The target is an FeS cluster biogenesis domain-containing protein from Lactobacillales. The site on it consists mostly of strands and loops, with a few helical residues, and the binder is an antibody Fv.

Target sequence: MKLFFSNKAINKLQSLSQLEHICLNDTQYLHISNEQEVDLVLRTNETDFSAYDEVLETHIGQVHVRKSALKFLGHDNRIDFDDFRQVFVLIVDGHVMNDNIYLQKAS

Starting binder: VH: QVQLVQSGAEVKKPGASVKVSCKASGYTFTTFFIHWVRQAPGQGLEWMGRILPRGGYTKYAPRLQDRVTMTRDTSTSTVYMELSSLRSEDTAVYYCARLGPSPEVPEAVWGQGTTVTVSS VL: DVVMTQSPLSLPVTLGQPASISCKSSQSLEISDDDYYVNWFQQRPGQSPRRLIYKASNRASGVPDRFSGSGSGTDFTLKISRVEAEDVGVYYCMQSSEALDTFGQGTRLEIK

Co-folded model of the target and the binder:
Amino acid sequence: MKLFFSNKAINKLQSLSQLEHICLNDTQYLHISNEQEVDLVLRTNETDFSAYDEVLETHIGQVHVRKSALKFLGHDNRIDFDDFRQVFVLIVDGHVMNDNIYLQKAS
Amino acid sequence: QVQLVQSGAEVKKPGASVKVSCKASGYTFTTFFIHWVRQAPGQGLEWMGRILPRGGYTKYAPRLQDRVTMTRDTSTSTVYMELSSLRSEDTAVYYCARLGPSPEVPEAVWGQGTTVTVSS
Amino acid sequence: DVVMTQSPLSLPVTLGQPASISCKSSQSLEISDDDYYVNWFQQRPGQSPRRLIYKASNRASGVPDRFSGSGSGTDFTLKISRVEAEDVGVYYCMQSSEALDTFGQGTRLEIK
Repeated sequence: MKLFFSNKAINKLQSLSQLEHICLNDTQYLHISNEQEVDLVLRTNETDFSAYDEVLETHIGQVHVRKSALKFLGHDNRIDFDDFRQVFVLIVDGHVMNDNIYLQKAS
Repeated sequence: QVQLVQSGAEVKKPGASVKVSCKASGYTFTTFFIHWVRQAPGQGLEWMGRILPRGGYTKYAPRLQDRVTMTRDTSTSTVYMELSSLRSEDTAVYYCARLGPSPEVPEAVWGQGTTVTVSS
Repeated sequence: DVVMTQSPLSLPVTLGQPASISCKSSQSLEISDDDYYVNWFQQRPGQSPRRLIYKASNRASGVPDRFSGSGSGTDFTLKISRVEAEDVGVYYCMQSSEALDTFGQGTRLEIK
């Protein structure tokens, strides 16, 4: 299992000061969305990694993954940023998996 | 050796449903999409949808989303495609495929195809 | 939906000569500056399809080097430098650069 961030995604996260302590989570665990749909959460600036079950080595550092978020991931995973729609996109094995990733900054 | 083995041919009447199975072997089943693609006689390929077996996450072609359901059984490494309210235009060969287009997974693997015939 | 339009739909070629197949998308397929998730598949008569090219220009494992892919934006091309008898079949482009995947209509390659 591999995770890659595009230059557009990196640049966007840098512009928001969110390119550190990156975690993958889901909307139901974090109580962010309605209960009808579960989506991927890109959570940054995390301070406590004890709730995360897996670590992926990436070209921009370690990314911690909540077990419940693994359902969105395949063998080759890429996080990109759509400049037109201003959203993060997950691409799995060369196919768009999710085109509305929720971005969250830990406080 | 990576293989996708599909269930046998089906003959159905209009209005019925069909459920085609696709059993995977030789690789880590849970981490790769399985796609369903169909081909009507003398026609091109039509993408129907995909499933990621780990979480059962699906995406369907809009023209079929009201009638298609894809599921998996991780204990048997098997995916299923069910198409309901069959019509004569659903007569086709149905393929499952692992398409994993990455440098480390360079080959696509296709099932042998399942012929579904819908006749009135 | 993204529409993938192939041309020509029928391609008779003399053995040993080059062949070229065009695929045009209804909208730009750029995901990043240099990535286009466009695949090319070959379907020989009576067989399941096989992938020739991924990400517009990368040859899949085991595919002869006479096959090459290129393109950007909306315009993509599959080339065969010297057609062999085993190349008879139907060729499909497919895009996977948005939430829905779509195939082109296919190009039937024949030896004349």

Numbering runs sequentially along each chain. All structures and binding outcomes here are computational estimates, and none has been measured. Each mutant is made from and compared with the current lead, the best design so far.

## Mutant 1: CDR-L3

Following light-chain S96G, the binder is predicted to hold the target less tightly. The serine hydrogen-bonds to the backbone of target G94 and rests against H95. Glycine has no side chain for either job, a likely cause, though the mutant cannot be placed reliably on the target.

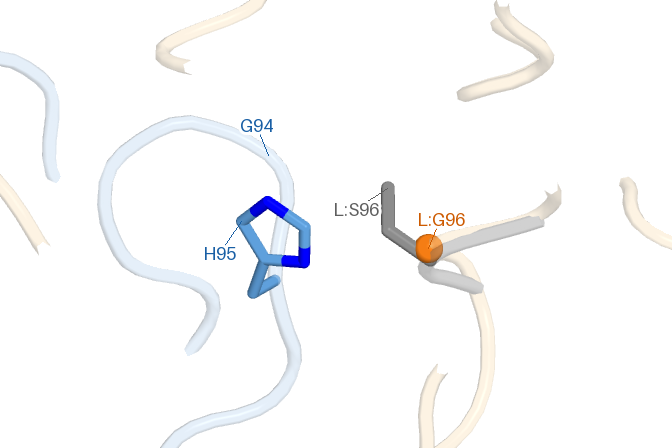
Light-chain S96G beside target G94 and H95, with the old side chain gray, the new one orange and target residues blue. Throughout, dashed lines are the polar contacts of just the one model drawn; the text counts only contacts that most of the models share.

## Mutant 2: CDR-L3

Within the light chain, A99W decreases predicted affinity. The alanine only grazes target V96 and D99. Tryptophan may be too bulky here, but its modelled position is uncertain.

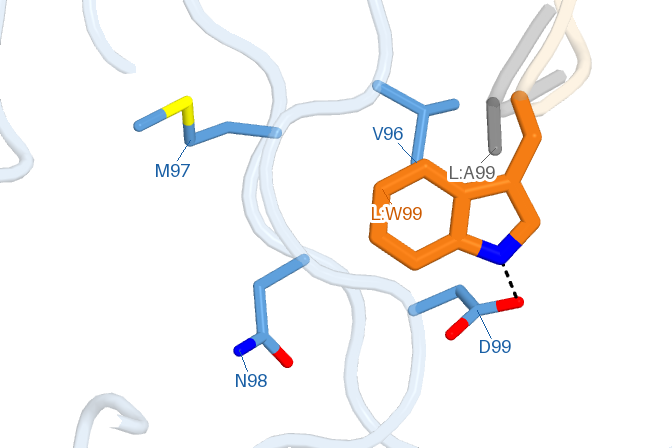
Light-chain A99W near target V96, M97, N98 and D99.

## Mutant 3: CDR-H1 and CDR-H2

Swapping in heavy-chain F33R + R54A is expected to leave a weaker binder. F33 lies against target V92, H95 and M97, and R54 against target L70 and K71. One swap brings charge to a largely nonpolar patch and the other removes a long side chain. No dependable pose emerges, and either could be responsible.

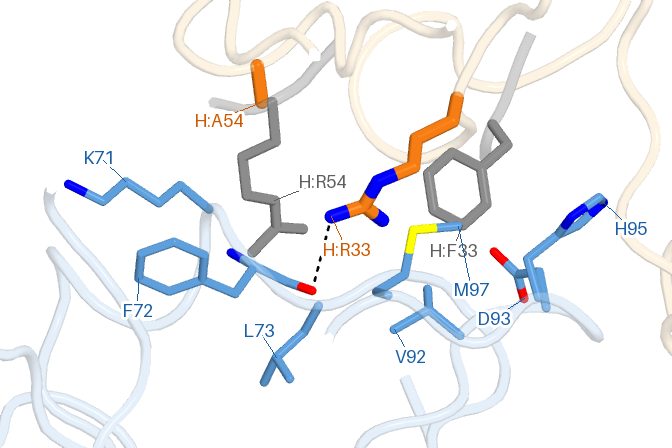
Heavy-chain F33R + R54A with target K71, V92, H95 and M97.

## Mutant 4: CDR-H1 and CDR-H3

The change is heavy-chain F32N + P101K, and the predicted hold is looser. In the current lead, F32 meets target H75 and D93, while P101 meets target D93 and G94. Losing aromatic surface or proline's rigidity might hurt, but the new contacts are unclear.

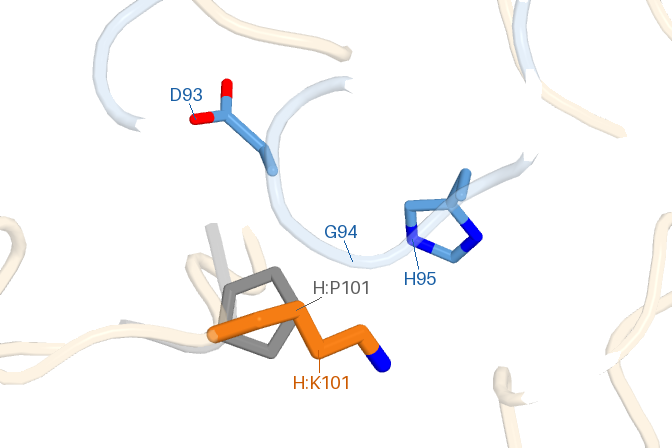
Heavy-chain P101K beside target D93, G94 and H95.

## Mutant 5: CDR-H2 and CDR-L3

By the model's reckoning, heavy-chain L52W + light-chain S96L binds more weakly than the current lead. Tryptophan may crowd target F72 and M97, where L52 sits, and leucine lacks the serine hydroxyl that bonds to target G94. Without a trustworthy pose, both explanations remain tentative.

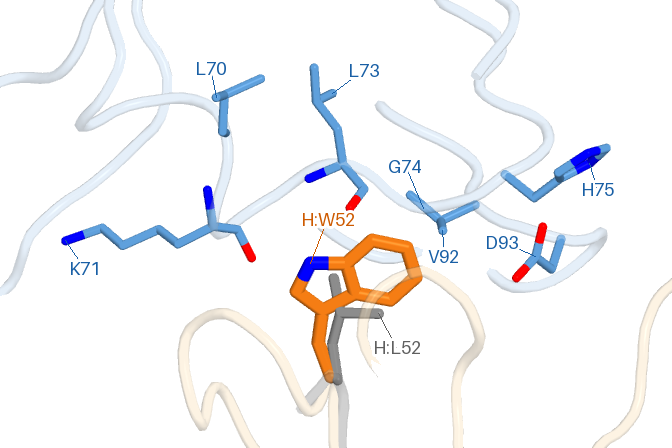
Heavy-chain L52W laid onto the earlier design's pose, near target L70, K71, L73 and G74.

## Mutant 6: CDR-L3

Following light-chain S96N, predicted binding is less tight. Asparagine can still donate a hydrogen bond, so polarity alone seems insufficient. The mutant's geometry is unresolved, but together with S96G it suggests that the space beside target G94 and H95 suits a small hydroxyl side chain.

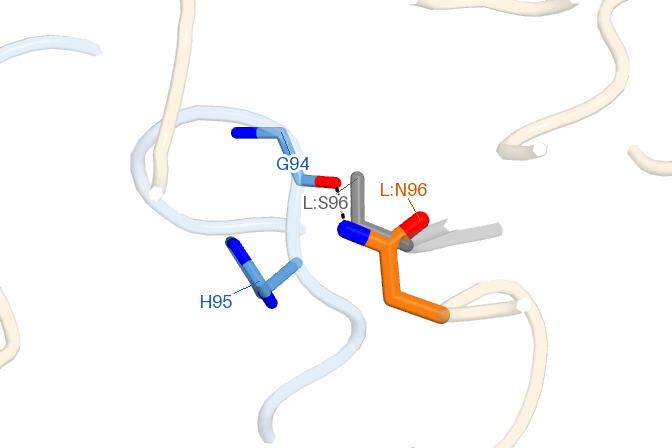
Light-chain S96N beside target G94 and H95.

## Mutant 7: CDR-H1 and CDR-H3

Within the heavy chain, F32L + G100T lowers computed affinity. The pair removes a ring from beside target H75 and D93 and adds a branched side chain where glycine just reaches D93. The complex is too uncertain to interpret, and neither swap is tested alone.

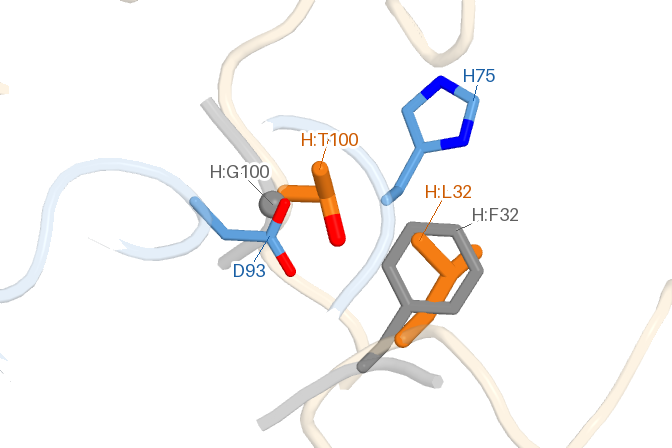
Heavy-chain F32L + G100T with target H75 and D93.

## Mutant 8: CDR-H1

Swapping in heavy-chain F33L gives a far stronger predicted binder. Leucine keeps the contacts with target V92, H95 and M97, and its backbone now bonds to target D93. Light-chain S32 gains a hydrogen bond to target D80, and light-chain S96 a backbone bond with target V96. A smaller nonpolar side chain probably lets both chains settle better. This becomes the current lead.

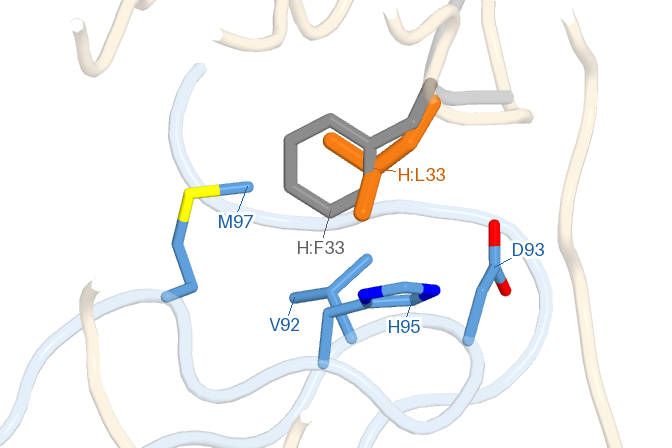
Heavy-chain F33L among target V92, D93, H95 and M97.

## Mutant 9: CDR-L3

The change is light-chain A99L, and the modelled hold is tighter. Leucine lies along target V96, M97, N98 and D99, a stretch alanine hardly reaches, although light-chain E30 loses its salt bridge to target K8. Recall that tryptophan fares worse than alanine in the starting design: medium bulk seems to fit. The swap is carried forward.

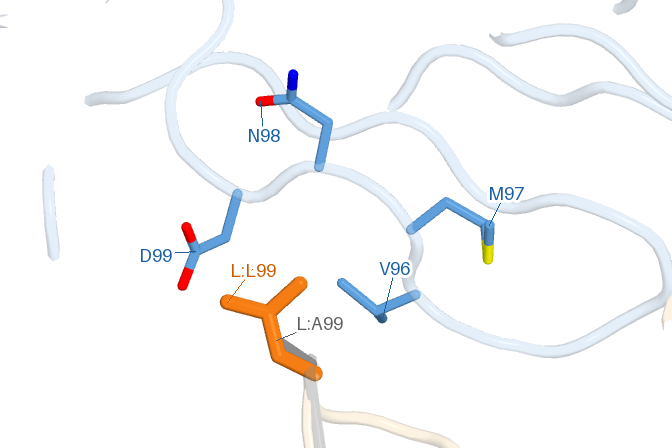
Light-chain A99L along target V96, M97, N98 and D99.

## Mutant 10: CDR-L1

The model rates light-chain Y37N a weaker binder than the current lead. Tyrosine covers target I91 and G94, whereas asparagine offers only a hydrogen bond to the G94 backbone. Light-chain S96 also loses its backbone bond with target V96. The new bond apparently cannot replace the ring's packing.

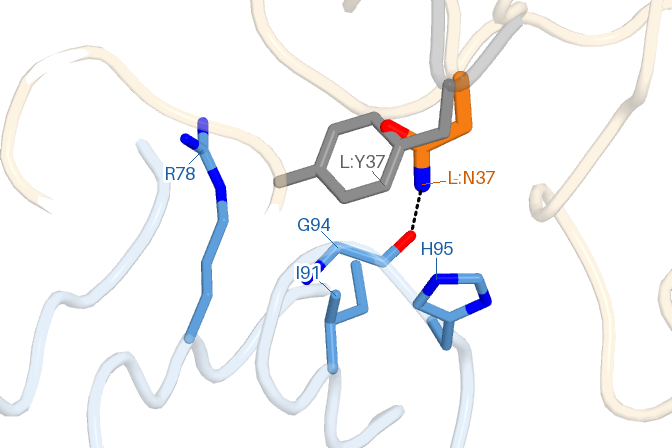
Light-chain Y37N with target R78, I91, G94 and H95.

## Mutant 11: CDR-H3

Following heavy-chain G100D, the binder is expected to bind less tightly. Glycine merely brushes target D93 and H95, but aspartate presses against D93. Repulsion between the negative charges is a likely cost, and crowding may add to it.

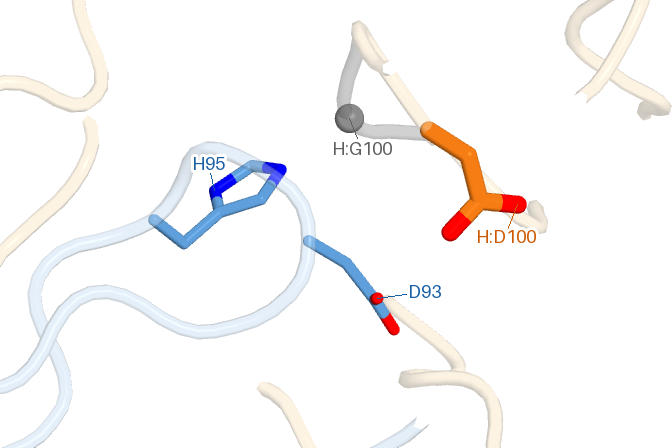
Heavy-chain G100D beside target D93 and H95.

## Mutant 12: CDR-L1

Within the light chain, E30D leaves predicted affinity about the same. Aspartate forms a salt bridge with target K8, which glutamate scarcely contacts in the current lead. Such bridges often repay little more than the cost of shedding water, as may happen here. The swap is not kept.

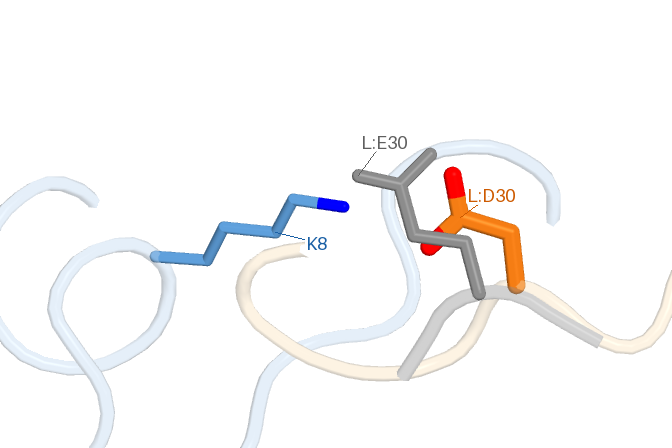
Light-chain E30D beside target K8.

## Mutant 13: CDR-H3 and CDR-L3

Swapping in heavy-chain P101Q + light-chain E98S is predicted to make a stronger binder. Glutamine keeps proline's contact with target G94, bonds to that residue's backbone and forms a backbone-to-backbone bond with target D93. Unlike proline, it has NH groups to donate. Light-chain position 98 only skims target V96 before and after.

Elsewhere in the heavy chain, L52 reaches target G74 and the L99 backbone bonds to target H95, while R54 leaves target K71. The contacts point toward glutamine, but neither swap is isolated. Both enter the current lead.

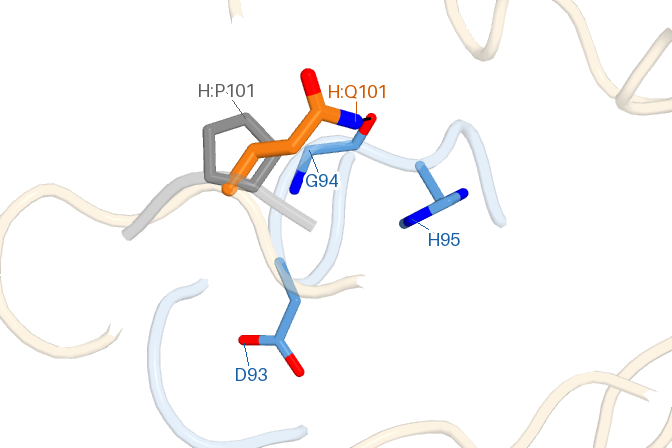
Heavy-chain P101Q with target D93, G94 and H95.

## Mutant 14: CDR-H2

The change is heavy-chain L52K, and the computed hold is far looser. Leucine nestles among target F72, L73, G74 and M97. Lysine keeps most of these contacts and bonds to the backbones of target K71 and L73, but probably pays heavily for burying its charge. Heavy-chain Y57 also shifts from target M97 to K71, and light-chain D33 loses its salt bridge with target R78.

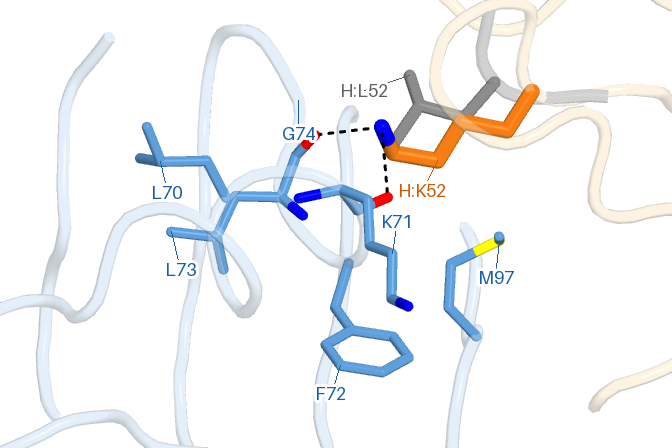
Heavy-chain L52K among target K71, F72, L73, G74 and M97.

## Mutant 15: CDR-H1 and CDR-H3

By the model's reckoning, heavy-chain L33R + S102R is a far weaker binder. Position 33 keeps target M97 but loses V92 and H95, while position 102 trades its hydrogen bond with target D76 for one with H75. Heavy-chain T31 and R50 lose their bonds to the target backbone. Arginine at 33 is again suspect, though never tested alone.

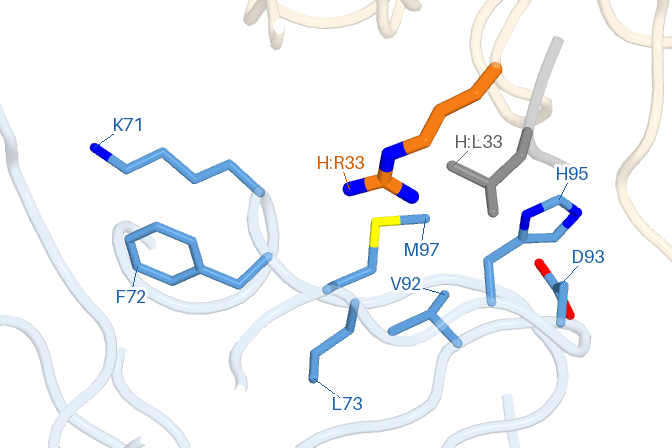
Heavy-chain L33R with target F72, V92, D93, H95 and M97.

## Mutant 16: CDR-L1 and CDR-L3

Following light-chain D35E + S97R, predicted binding is about as tight as the current lead's. Position 35 gives up its salt bridge with target R78, while position 97, formerly in faint contact with target V96, gains one with D82. Light-chain I31 and S32 lose contacts with target I91 and D80, respectively. Gains and losses may cancel, and the current lead stays.

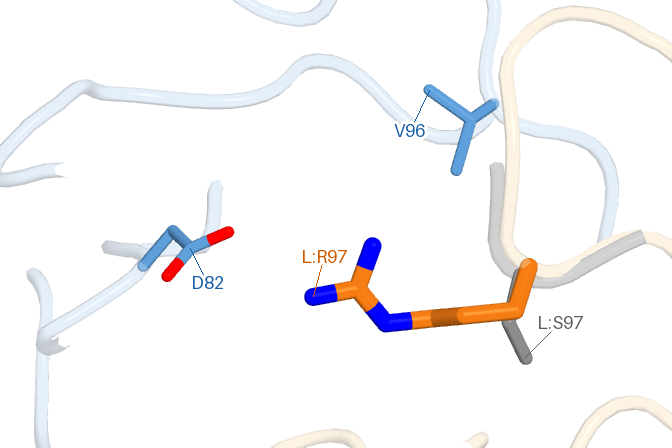
Light-chain S97R with target D82 and V96.

## Mutant 17: CDR-L1

Within the light chain, D35F does not appreciably alter modelled affinity. The salt bridge to target R78 gives way to a ring lying against that arginine, apparently a fair exchange. The swap is not adopted.

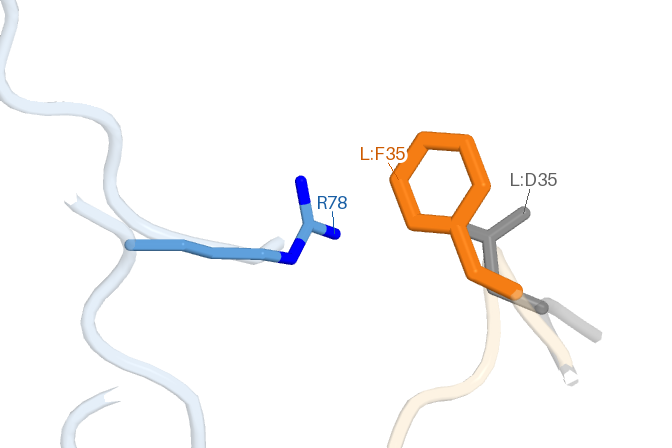
Light-chain D35F beside target R78.

## Mutant 18: CDR-L1

Swapping in light-chain I31T is expected to leave a roughly equal binder. Threonine loses isoleucine's packing against target I91 and only grazes D80. Heavy-chain R54 gains a bond to the target L70 backbone and light-chain D33 meets target S6, perhaps compensating. The current lead is unchanged.

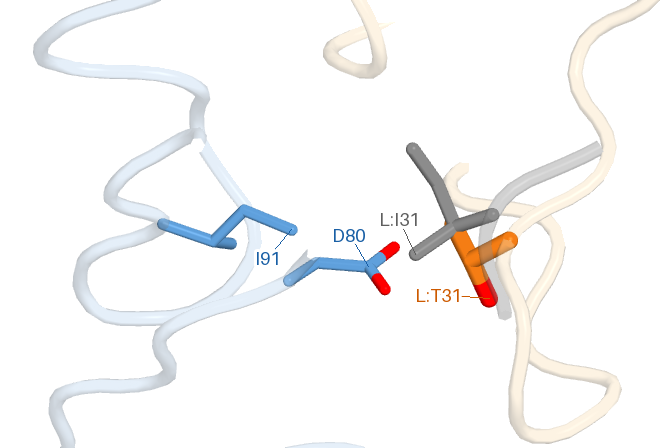
Light-chain I31T with target D80 and I91.

## What the predictions favor

The best design is mutant 13, carrying heavy-chain F33L + P101Q and light-chain E98S + A99L. Its interface is confidently modelled, and its predicted binding is far stronger than the starting binder's.

Final binder: VH: QVQLVQSGAEVKKPGASVKVSCKASGYTFTTFLIHWVRQAPGQGLEWMGRILPRGGYTKYAPRLQDRVTMTRDTSTSTVYMELSSLRSEDTAVYYCARLGQSPEVPEAVWGQGTTVTVSS VL: DVVMTQSPLSLPVTLGQPASISCKSSQSLEISDDDYYVNWFQQRPGQSPRRLIYKASNRASGVPDRFSGSGSGTDFTLKISRVEAEDVGVYYCMQSSSLLDTFGQGTRLEIK

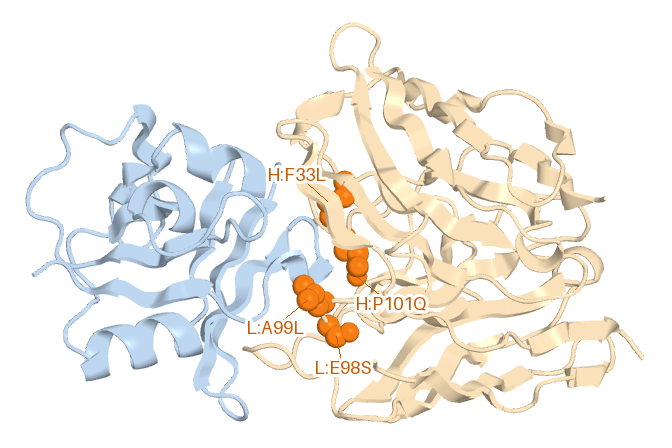
The final complex, with the target pale blue, the binder pale orange and side chains that differ from the start as orange spheres.

The predictions favor a close fit around target residues I91 to D99, with moderate nonpolar bulk and hydrogen bonds to the backbone. Leucine suits heavy-chain 33 against target V92, H95 and M97, heavy-chain 52 against target F72 and M97, and light-chain 99 along target V96 and M97. Around target G94, the preferred residues are a small serine at light-chain 96, an aromatic tyrosine at light-chain 37 and a hydrogen-bonding glutamine at heavy-chain 101, the last tested only alongside light-chain E98S.

Light-chain 30, 31 and 35 tolerate the swaps tried, and a new salt bridge is no guarantee of gain. The predictions argue against positive charge at heavy-chain 52 and probably 33, an acid at heavy-chain 100 beside target D93, tryptophan's bulk at light-chain 99, and giving up the light-chain S96 hydroxyl or Y37 ring.